# Fitting a nanobody to an Hpt domain

How can a binder cover a surface that is partly oily and partly charged? This helical site on an Hpt domain-containing protein from Ruficoccus poses that problem: its leucines and phenylalanines are readily buried, while its acidic side chains are costly to strip of water. All structures and binding effects here come from computation, not measurement.

Target sequence: MSDQLIAQESALFSLSPELELLDQEQIDLLTEASESDPAFMREIVDTFRGESGSKLEQIATSAAAHDPSALRPGIHFIAGSAANTGLLRLSELCRRIEEQIDGGVFTAYDAVPALVRFEHDRALEAIERKIG

Starting nanobody: QVQLQESGGGLVQAGGSLRLSCAASGSRFILYSMGWYRQAPGKEREQVAGITILGKTNYADSVKGRFTISRDNDTVYLQMNSLKPEDTAVYYCAATLLGGFDEDDEDYYWGQGTQVTVSS

Predicted structure:
């Protein structure tokens, strides 16, 4: 996905190029919780990876069909689960997509699968480096 | 497969207490936000209390100071004190994987419900 295309598609959802990938405050809380359960953070990240990967496939199919009712549940899941996992930018992207679907004037179907996958993949890369 | 089973409902006089429990099975529930909802006859289902994966709690204004949500590994509890006739409802346990309690209930797993009846 080219840098120019990423910037164009991010602008469709008013996603600031300066918004951070990770929510450091949330990650600090998860890290603190992991002190009493060392597997906790790894399990959250692994569970998010598995569940979100399934949703990306559903999102691609629903977006290709231009079906907002089928698209919204996968977007909604990633928005909430990314926020709880500390994936700030991915969560914000999905929240903004969801808001446009709910606004009833959504036409940006073709941009959604590639942009969400791009932000998803780099969110996971960033969190994996952080917990390393 | 996630399954939720409520218990602890019943008939109680106003001013009394009940403790609801929700046993969860089929997954590792430390990864789930858990909550309690209720539905009175003729009313829409409403959130009563929630507890996140990090243990942060929230409550509906109508129950603050009277109800307490808590959890251990795969069980969530609702201690209900100072019960009022207006608390009469079917109470449902809910769980959502990695979710928050300001989300739509489309992504929730639900229990079957337990009846709470508060007589005046």
């Amino acid at each position: 996905m080219s840098d120019q295309l990423i910037a164009q598609e991010s602008a469709l959802f008013s996603l600031s190029p300066e918004l951070e990938l990770l929510d450091q405050e949330q990650i600090d809380l998860l890290t603190e919780a992991s002190e009493s359960d060392p597997a906790f953070m790894r399990e959250i990240v692994d569970t998010f990876r598995g569940e979100s990967g399934s949703k990306l496939e559903q999102i691609a199919t629903s977006a290709a069909a231009h079906d907002p009712s089928a698209l919204r549940p996968g977007i909604h899941f990633i928005a909430g689960s990314a926020a709880n996992t500390g994936l700030l930018r991915l969560s914000e992207l999905c929240r903004r997509i969801e808001e446009q679907i709910d606004g009833g004037v959504f036409t940006a179907y073709d941009a959604v699968p590639a942009l969400v996958r791009f932000e998803h993949d780099r969110a996971l890369e960033a969190i994996e480096r952080k917990i390393g | 497969q996630v399954q939720l089973q409520e218990s602890g409902g019943g008939l109680v006089q106003a001013g009394g207490s009940l403790r609801l429990s929700c046993a969860a099975s089929g997954s590792r529930f430390i990864l789930y936000s858990m909550g309690w909802y209720r539905q009175a006859p003729g009313k829409e289902r409403e959130q009563v209390a929630g507890i996140t994966i990090l243990g942060k709690t929230n409550y509906a204004d109508s129950v603050k100071g009277r109800f307490t949500i808590s959890r251990d590994n795969d069980t969530v509890y609702l201690q209900m004190n100072s019960l009022k006739p207006e608390d009469t409802a079917v109470y449902y346990c809910a769980a959502t994987l990695l979710g928050g309690f300001d989300e739509d209930d489309e992504d929730y797993y639900w229990g079957q419900g337990t009846q709470v009846t508060v007589s005046s």

Residues are numbered sequentially along each chain, not by an antibody scheme. The nanobody starts with all three binding loops on the target: CDR1 through Arg28, Ile30 and Leu31, CDR2 through Leu54, and CDR3 through Leu97, Leu98, Gly99 and Asp107. Each variant is made from, and compared with, the best design so far. Only improvements are carried forward.

## Glu103Asp

How does Glu103Asp affect binding strength?

Prediction: It is essentially unaffected. In CDR3, Glu103 only grazes target His76, and the shorter aspartate makes no lasting contact, so there seems little to lose.

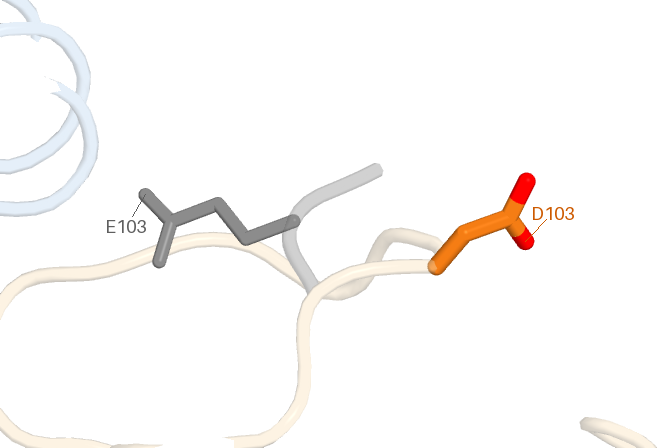
Glu103Asp, with the old side chain (gray) overlaid on the new (orange); target residues, blue in other close-ups, are too distant to appear. Here and below, any dashes link polar atoms that lie close in one sampled model; the text counts only contacts that most of the models share.

## Leu97His/Asp104Gln

Is Leu97His/Asp104Gln a gain, a loss or neutral for binding?

Prediction: A loss. His97 keeps leucine's contacts with target Thr47 and Glu51 and adds a hydrogen bond to the latter, while position 104 still skims target Arg72. However, the binder shifts, and its Gly99 loses a backbone hydrogen bond to target Asn84. Either substitution could be responsible.

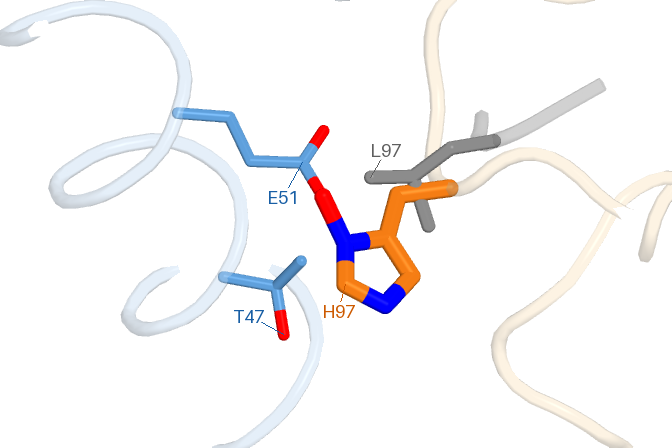
Leu97His with target Thr47 and Glu51.

## Ile30Leu

Does Ile30Leu raise, lower or preserve binding?

Prediction: It preserves it. Ile30 rests against target Phe40, whereas leucine only brushes that ring and target Asp37. Isoleucine's packing apparently contributes little.

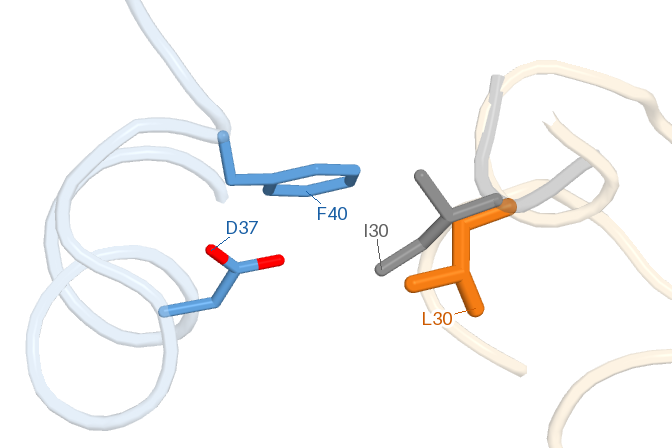
Ile30Leu with target Asp37 and Phe40.

## Glu103Asn

What is the binding verdict on Glu103Asn?

Prediction: No real change. Asparagine gives up both the charge and the faint contact with target His76, suggesting that neither matters much.

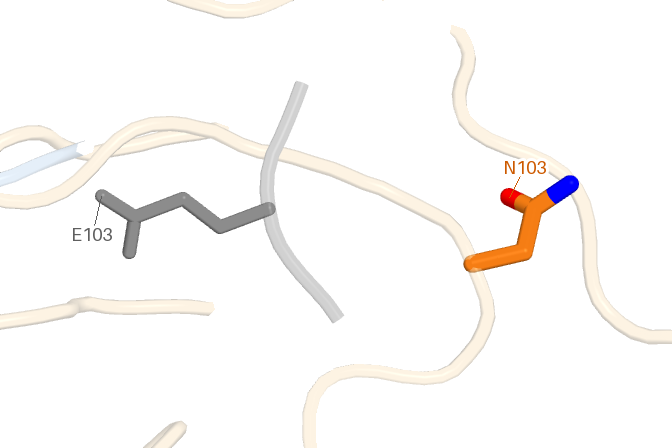
Glu103Asn, old binder overlaid on the new pose, with no target residue nearby.

## Leu98Phe

What does Leu98Phe do to binding strength?

Prediction: Binding weakens. Like leucine, Phe98 nestles among target Ile44, Thr47, Phe48 and Ser81 and keeps a backbone hydrogen bond to Asn84. Binder Leu54 gains contact with target Phe40, but binder Arg28 loses its salt bridge to target Asp37. The larger ring may subtly disturb the fit.

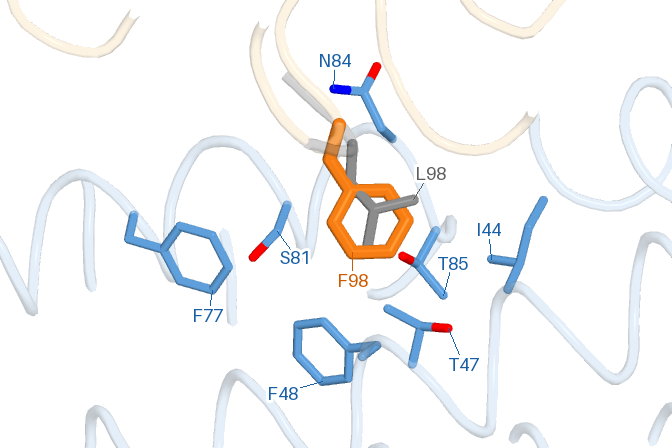
Leu98Phe with target Ile44, Thr47, Phe48, Ser81 and Asn84.

## Ile30Arg

Does Ile30Arg count as a gain, a loss or neutral?

Prediction: A gain. Arg30 still lies against target Phe40 and adds salt bridges to target Asp37 and Glu43, although binder Arg28 loses its own bridge to Asp37. Arginine probably suits this spot by offering a hydrocarbon stem to the ring and a positive tip to the acids. Ile30Arg is carried forward.

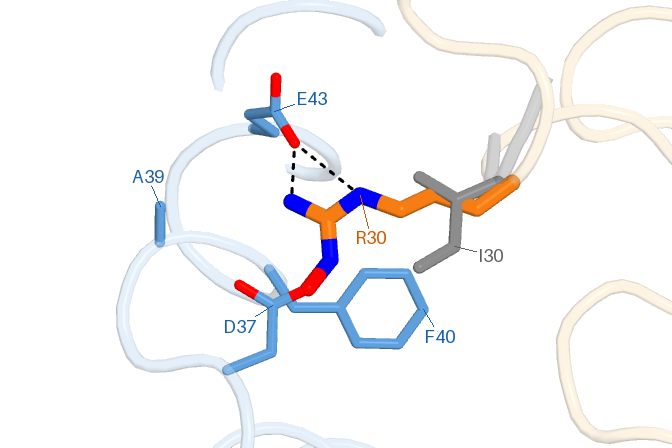
Ile30Arg with target Asp37, Ala39, Phe40 and Glu43.

## Leu98Ile

Is binding raised, lowered or preserved by Leu98Ile?

Prediction: Lowered. Isoleucine keeps most of leucine's contacts but no longer reaches target Ile44. Branching nearer the backbone seems to fill this space less well.

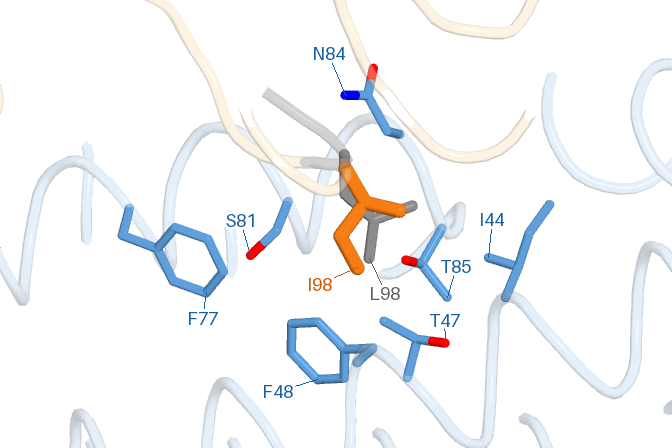
Leu98Ile with target Ile44, Thr47, Phe48, Ser81 and Asn84.

## Leu97Phe

What is the verdict on Leu97Phe?

Prediction: Unfavorable, with much weaker binding. Phe97 keeps target Thr47 but leaves Glu51 for Phe48, Phe77 and Ser81. Binder Leu98 loses target Thr47 and Phe48, and binder Leu54 loses target Leu29. The ring appears to compete with its neighbor for space.

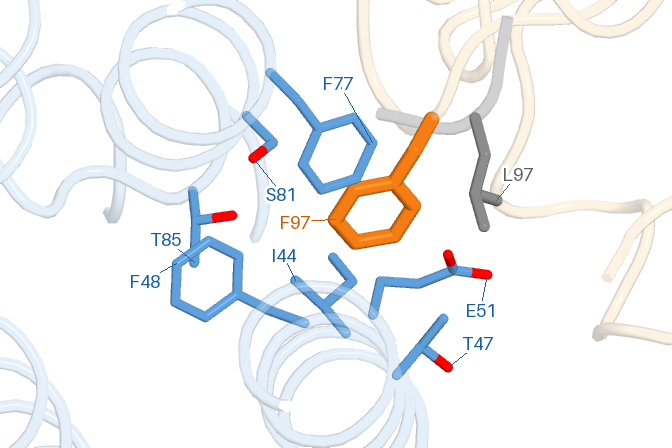
Leu97Phe with target Thr47, Phe48, Glu51, Phe77 and Ser81.

## Leu31Asp

How does binding strength respond to Leu31Asp?

Prediction: It decreases. Leu31 covers target Phe40, Glu43, Ile44 and Thr47. Aspartate hydrogen-bonds to Thr47 but abandons both hydrophobic partners and brings negative charge close to Glu43. Binder Leu98 also loses contacts, and new ones from binder Tyr32 and Ile53 apparently cannot compensate.

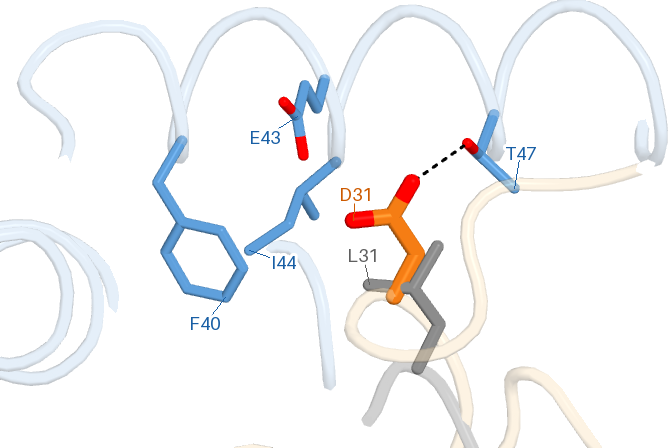
Leu31Asp with target Phe40, Glu43, Ile44 and Thr47.

## Leu98Tyr

Would you label Leu98Tyr a gain, a loss or neutral?

Prediction: A loss. Tyrosine leaves leucine's pocket for target His76, Phe77 and Gly80, giving up the backbone hydrogen bond to target Asn84. Its hydroxyl-tipped ring is probably too large for the original space.

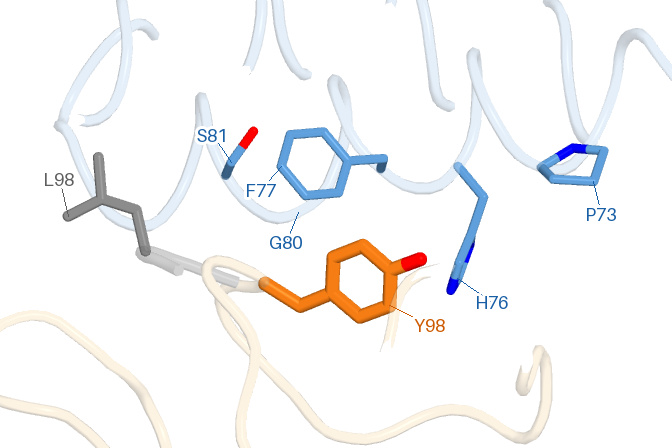
Leu98Tyr, old binder overlaid on the new pose, with target His76, Phe77 and Gly80.

## Arg30Trp

Does Arg30Trp raise, lower or preserve binding?

Prediction: It lowers it. Tryptophan touches and hydrogen-bonds to target Glu43 but forfeits both salt bridges and the contact with target Phe40. Binder Leu31 also slips off target Phe40 and Ile44. Positive charge seems more useful here than aromatic bulk.

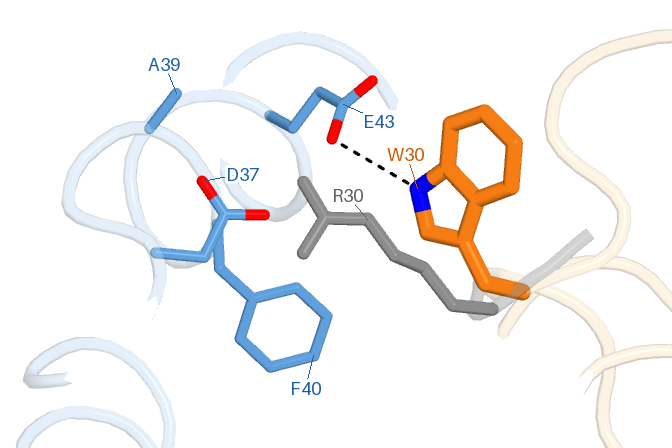
Arg30Trp with target Asp37, Ala39, Phe40 and Glu43.

## Gly100Asp

What is the binding verdict on Gly100Asp?

Prediction: Favorable, with stronger binding. In CDR3, Gly100 hardly reaches target Asn84, whereas aspartate hydrogen-bonds to it, and binder Asp104 settles against target His76. Replacing flexible glycine may also steady the loop. Gly100Asp joins Ile30Arg in the best design so far.

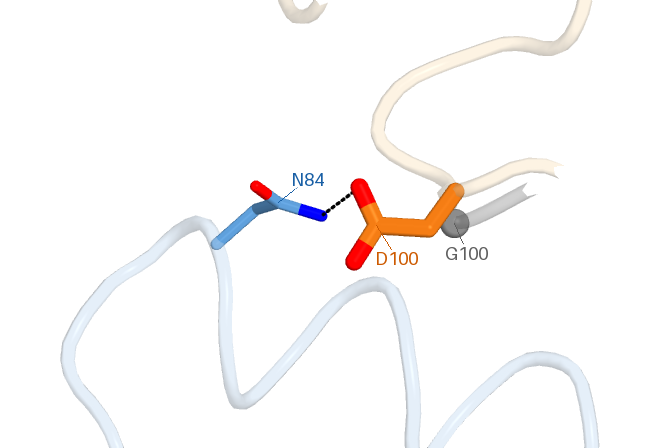
Gly100Asp with target Asn84.

## Ser33Asn

What impact does Ser33Asn have on binding strength?

Prediction: Binding weakens. In CDR1, Ser33 has no stable target contact. Asparagine grazes target Asn84, and binder Ile53 gains contact with target Phe40 and Ile44. These changes do not explain the decline.

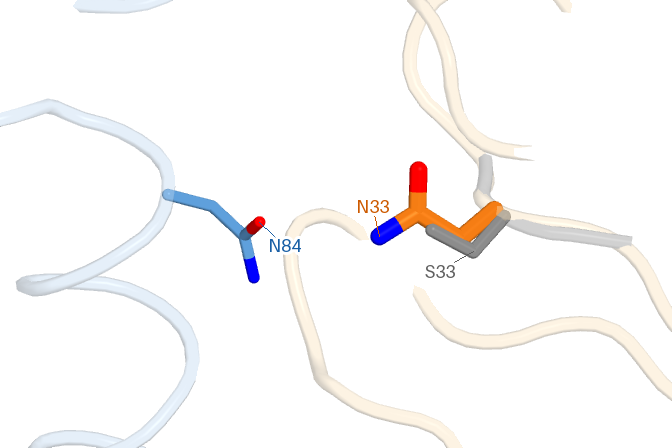
Ser33Asn with target Asn84.

## Leu97His/Glu106Ser

Is Leu97His/Glu106Ser a gain, a loss or neutral?

Prediction: A large loss. His97 again keeps leucine's contacts and hydrogen-bonds to target Glu51, while position 106 still only skims target Pro73. Binder Asp107 gains a salt bridge to target Lys55, and binder Arg28 loses a hydrogen bond to target Thr47. Histidine is a suspect, having appeared in a losing pair before, but neither variant isolates it.

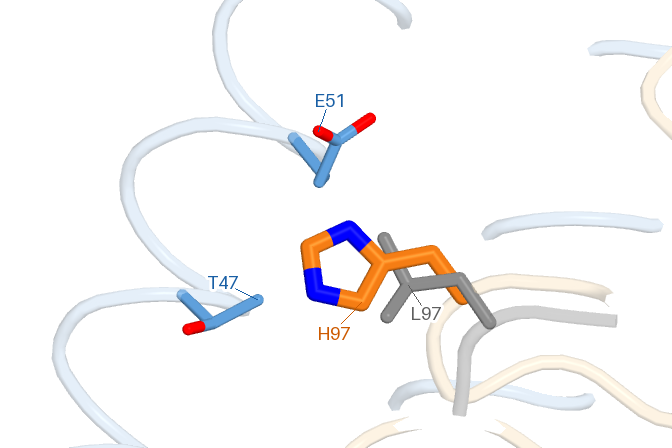
Leu97His with target Thr47 and Glu51.

## Leu98Asn

Will Leu98Asn raise, lower or preserve binding?

Prediction: It lowers it sharply. Leucine's packing against target Ile44, Phe48 and Ser81 gives way to glancing contacts with His76, Gly80 and Ser81. The binder shifts, separating its Asp100 from target Asn84 and its Asp104 from target Arg72 and His76. Though similar in size, a polar amide seems unable to anchor the loop.

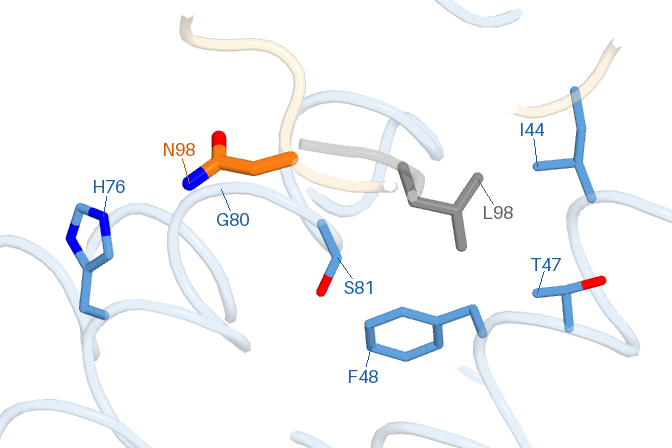
Leu98Asn with target Ile44, Phe48, His76, Gly80 and Ser81.

## Thr52Asp

What is the verdict on Thr52Asp?

Prediction: No real change. Neither residue at this CDR2 position holds a target contact. Binder Ile53 gains target Phe40, while binder Arg28 loses its hydrogen bond to target Thr47 and binder Asp104 leaves target His76. The best design so far stands.

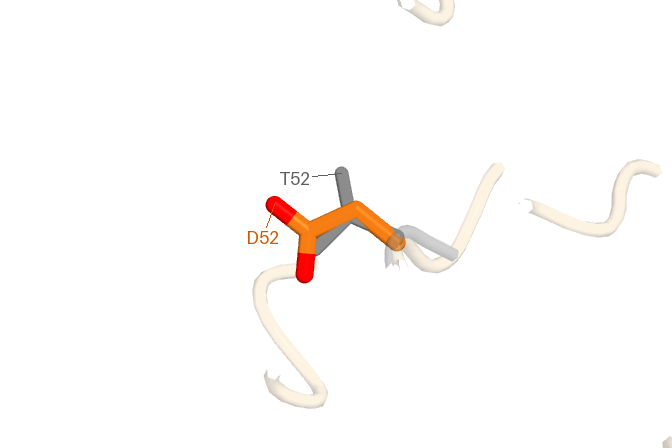
Thr52Asp, with no target residue close enough to draw.

## Thr52Asp/Thr96Ile

How does Thr52Asp/Thr96Ile affect binding strength?

Prediction: Binding strengthens. Neither position steadily touches the target, before or after. Binder Leu98 gains a backbone-to-backbone hydrogen bond with target Ser81, while binder Asp100 loses its bond to target Asn84. Since Thr52Asp alone is neutral, Thr96Ile appears to make the difference, by itself or with Asp52, perhaps by reshaping CDR3. Both substitutions are kept.

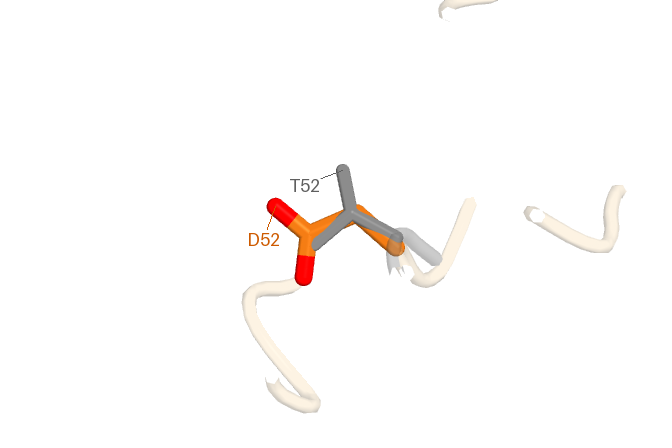
Thr52Asp in the paired variant, with no target residue close enough to draw.

## What this target wants

The best design overall is Ile30Arg/Thr52Asp/Thr96Ile/Gly100Asp. It has a confidently modelled interface and is predicted to bind far better than the starting nanobody.

Final sequence: QVQLQESGGGLVQAGGSLRLSCAASGSRFRLYSMGWYRQAPGKEREQVAGIDILGKTNYADSVKGRFTISRDNDTVYLQMNSLKPEDTAVYYCAAILLGDFDEDDEDYYWGQGTQVTVSS

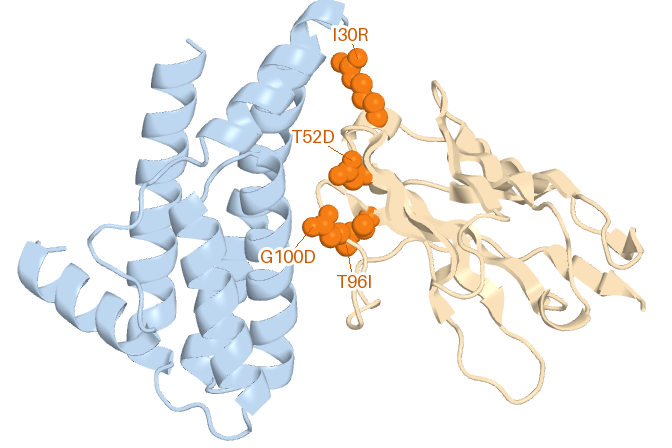
The final complex, with the target pale blue, the binder pale orange and the Ile30Arg/Thr52Asp/Thr96Ile/Gly100Asp side chains as orange spheres.

The predictions favor a core of binder leucines. Leu98 fits among target Ile44, Thr47, Phe48 and Ser81, with backbone hydrogen bonds to Ser81 and Asn84. Leu97 lies against target Thr47 and Glu51, and Leu31 covers target Phe40 and Ile44. Binder Ile53 and Leu54, never varied, extend the packing across target Phe40, Leu29 and Leu30.

Around this core, they favor complementary charge, most clearly arginine at binder position 30 facing target Asp37 and Glu43. The final model also pairs binder Arg28 with target Glu51, and binder Asp104 with target Arg72, despite the nearby negative charge of target Glu98. In the binder, Asp100 is favored, though its hydrogen bond does not persist, as is Ile96 alongside Asp52. Position 103 tolerates both replacements tried.

On the binder, the predictions argue against aromatic rings at 97 or 98, isoleucine or asparagine at 98, aspartate at 31, tryptophan at 30 and asparagine at 33, and they cast doubt on histidine at 97. An added hydrogen bond is no assurance of a predicted gain, especially when it comes at the cost of core packing.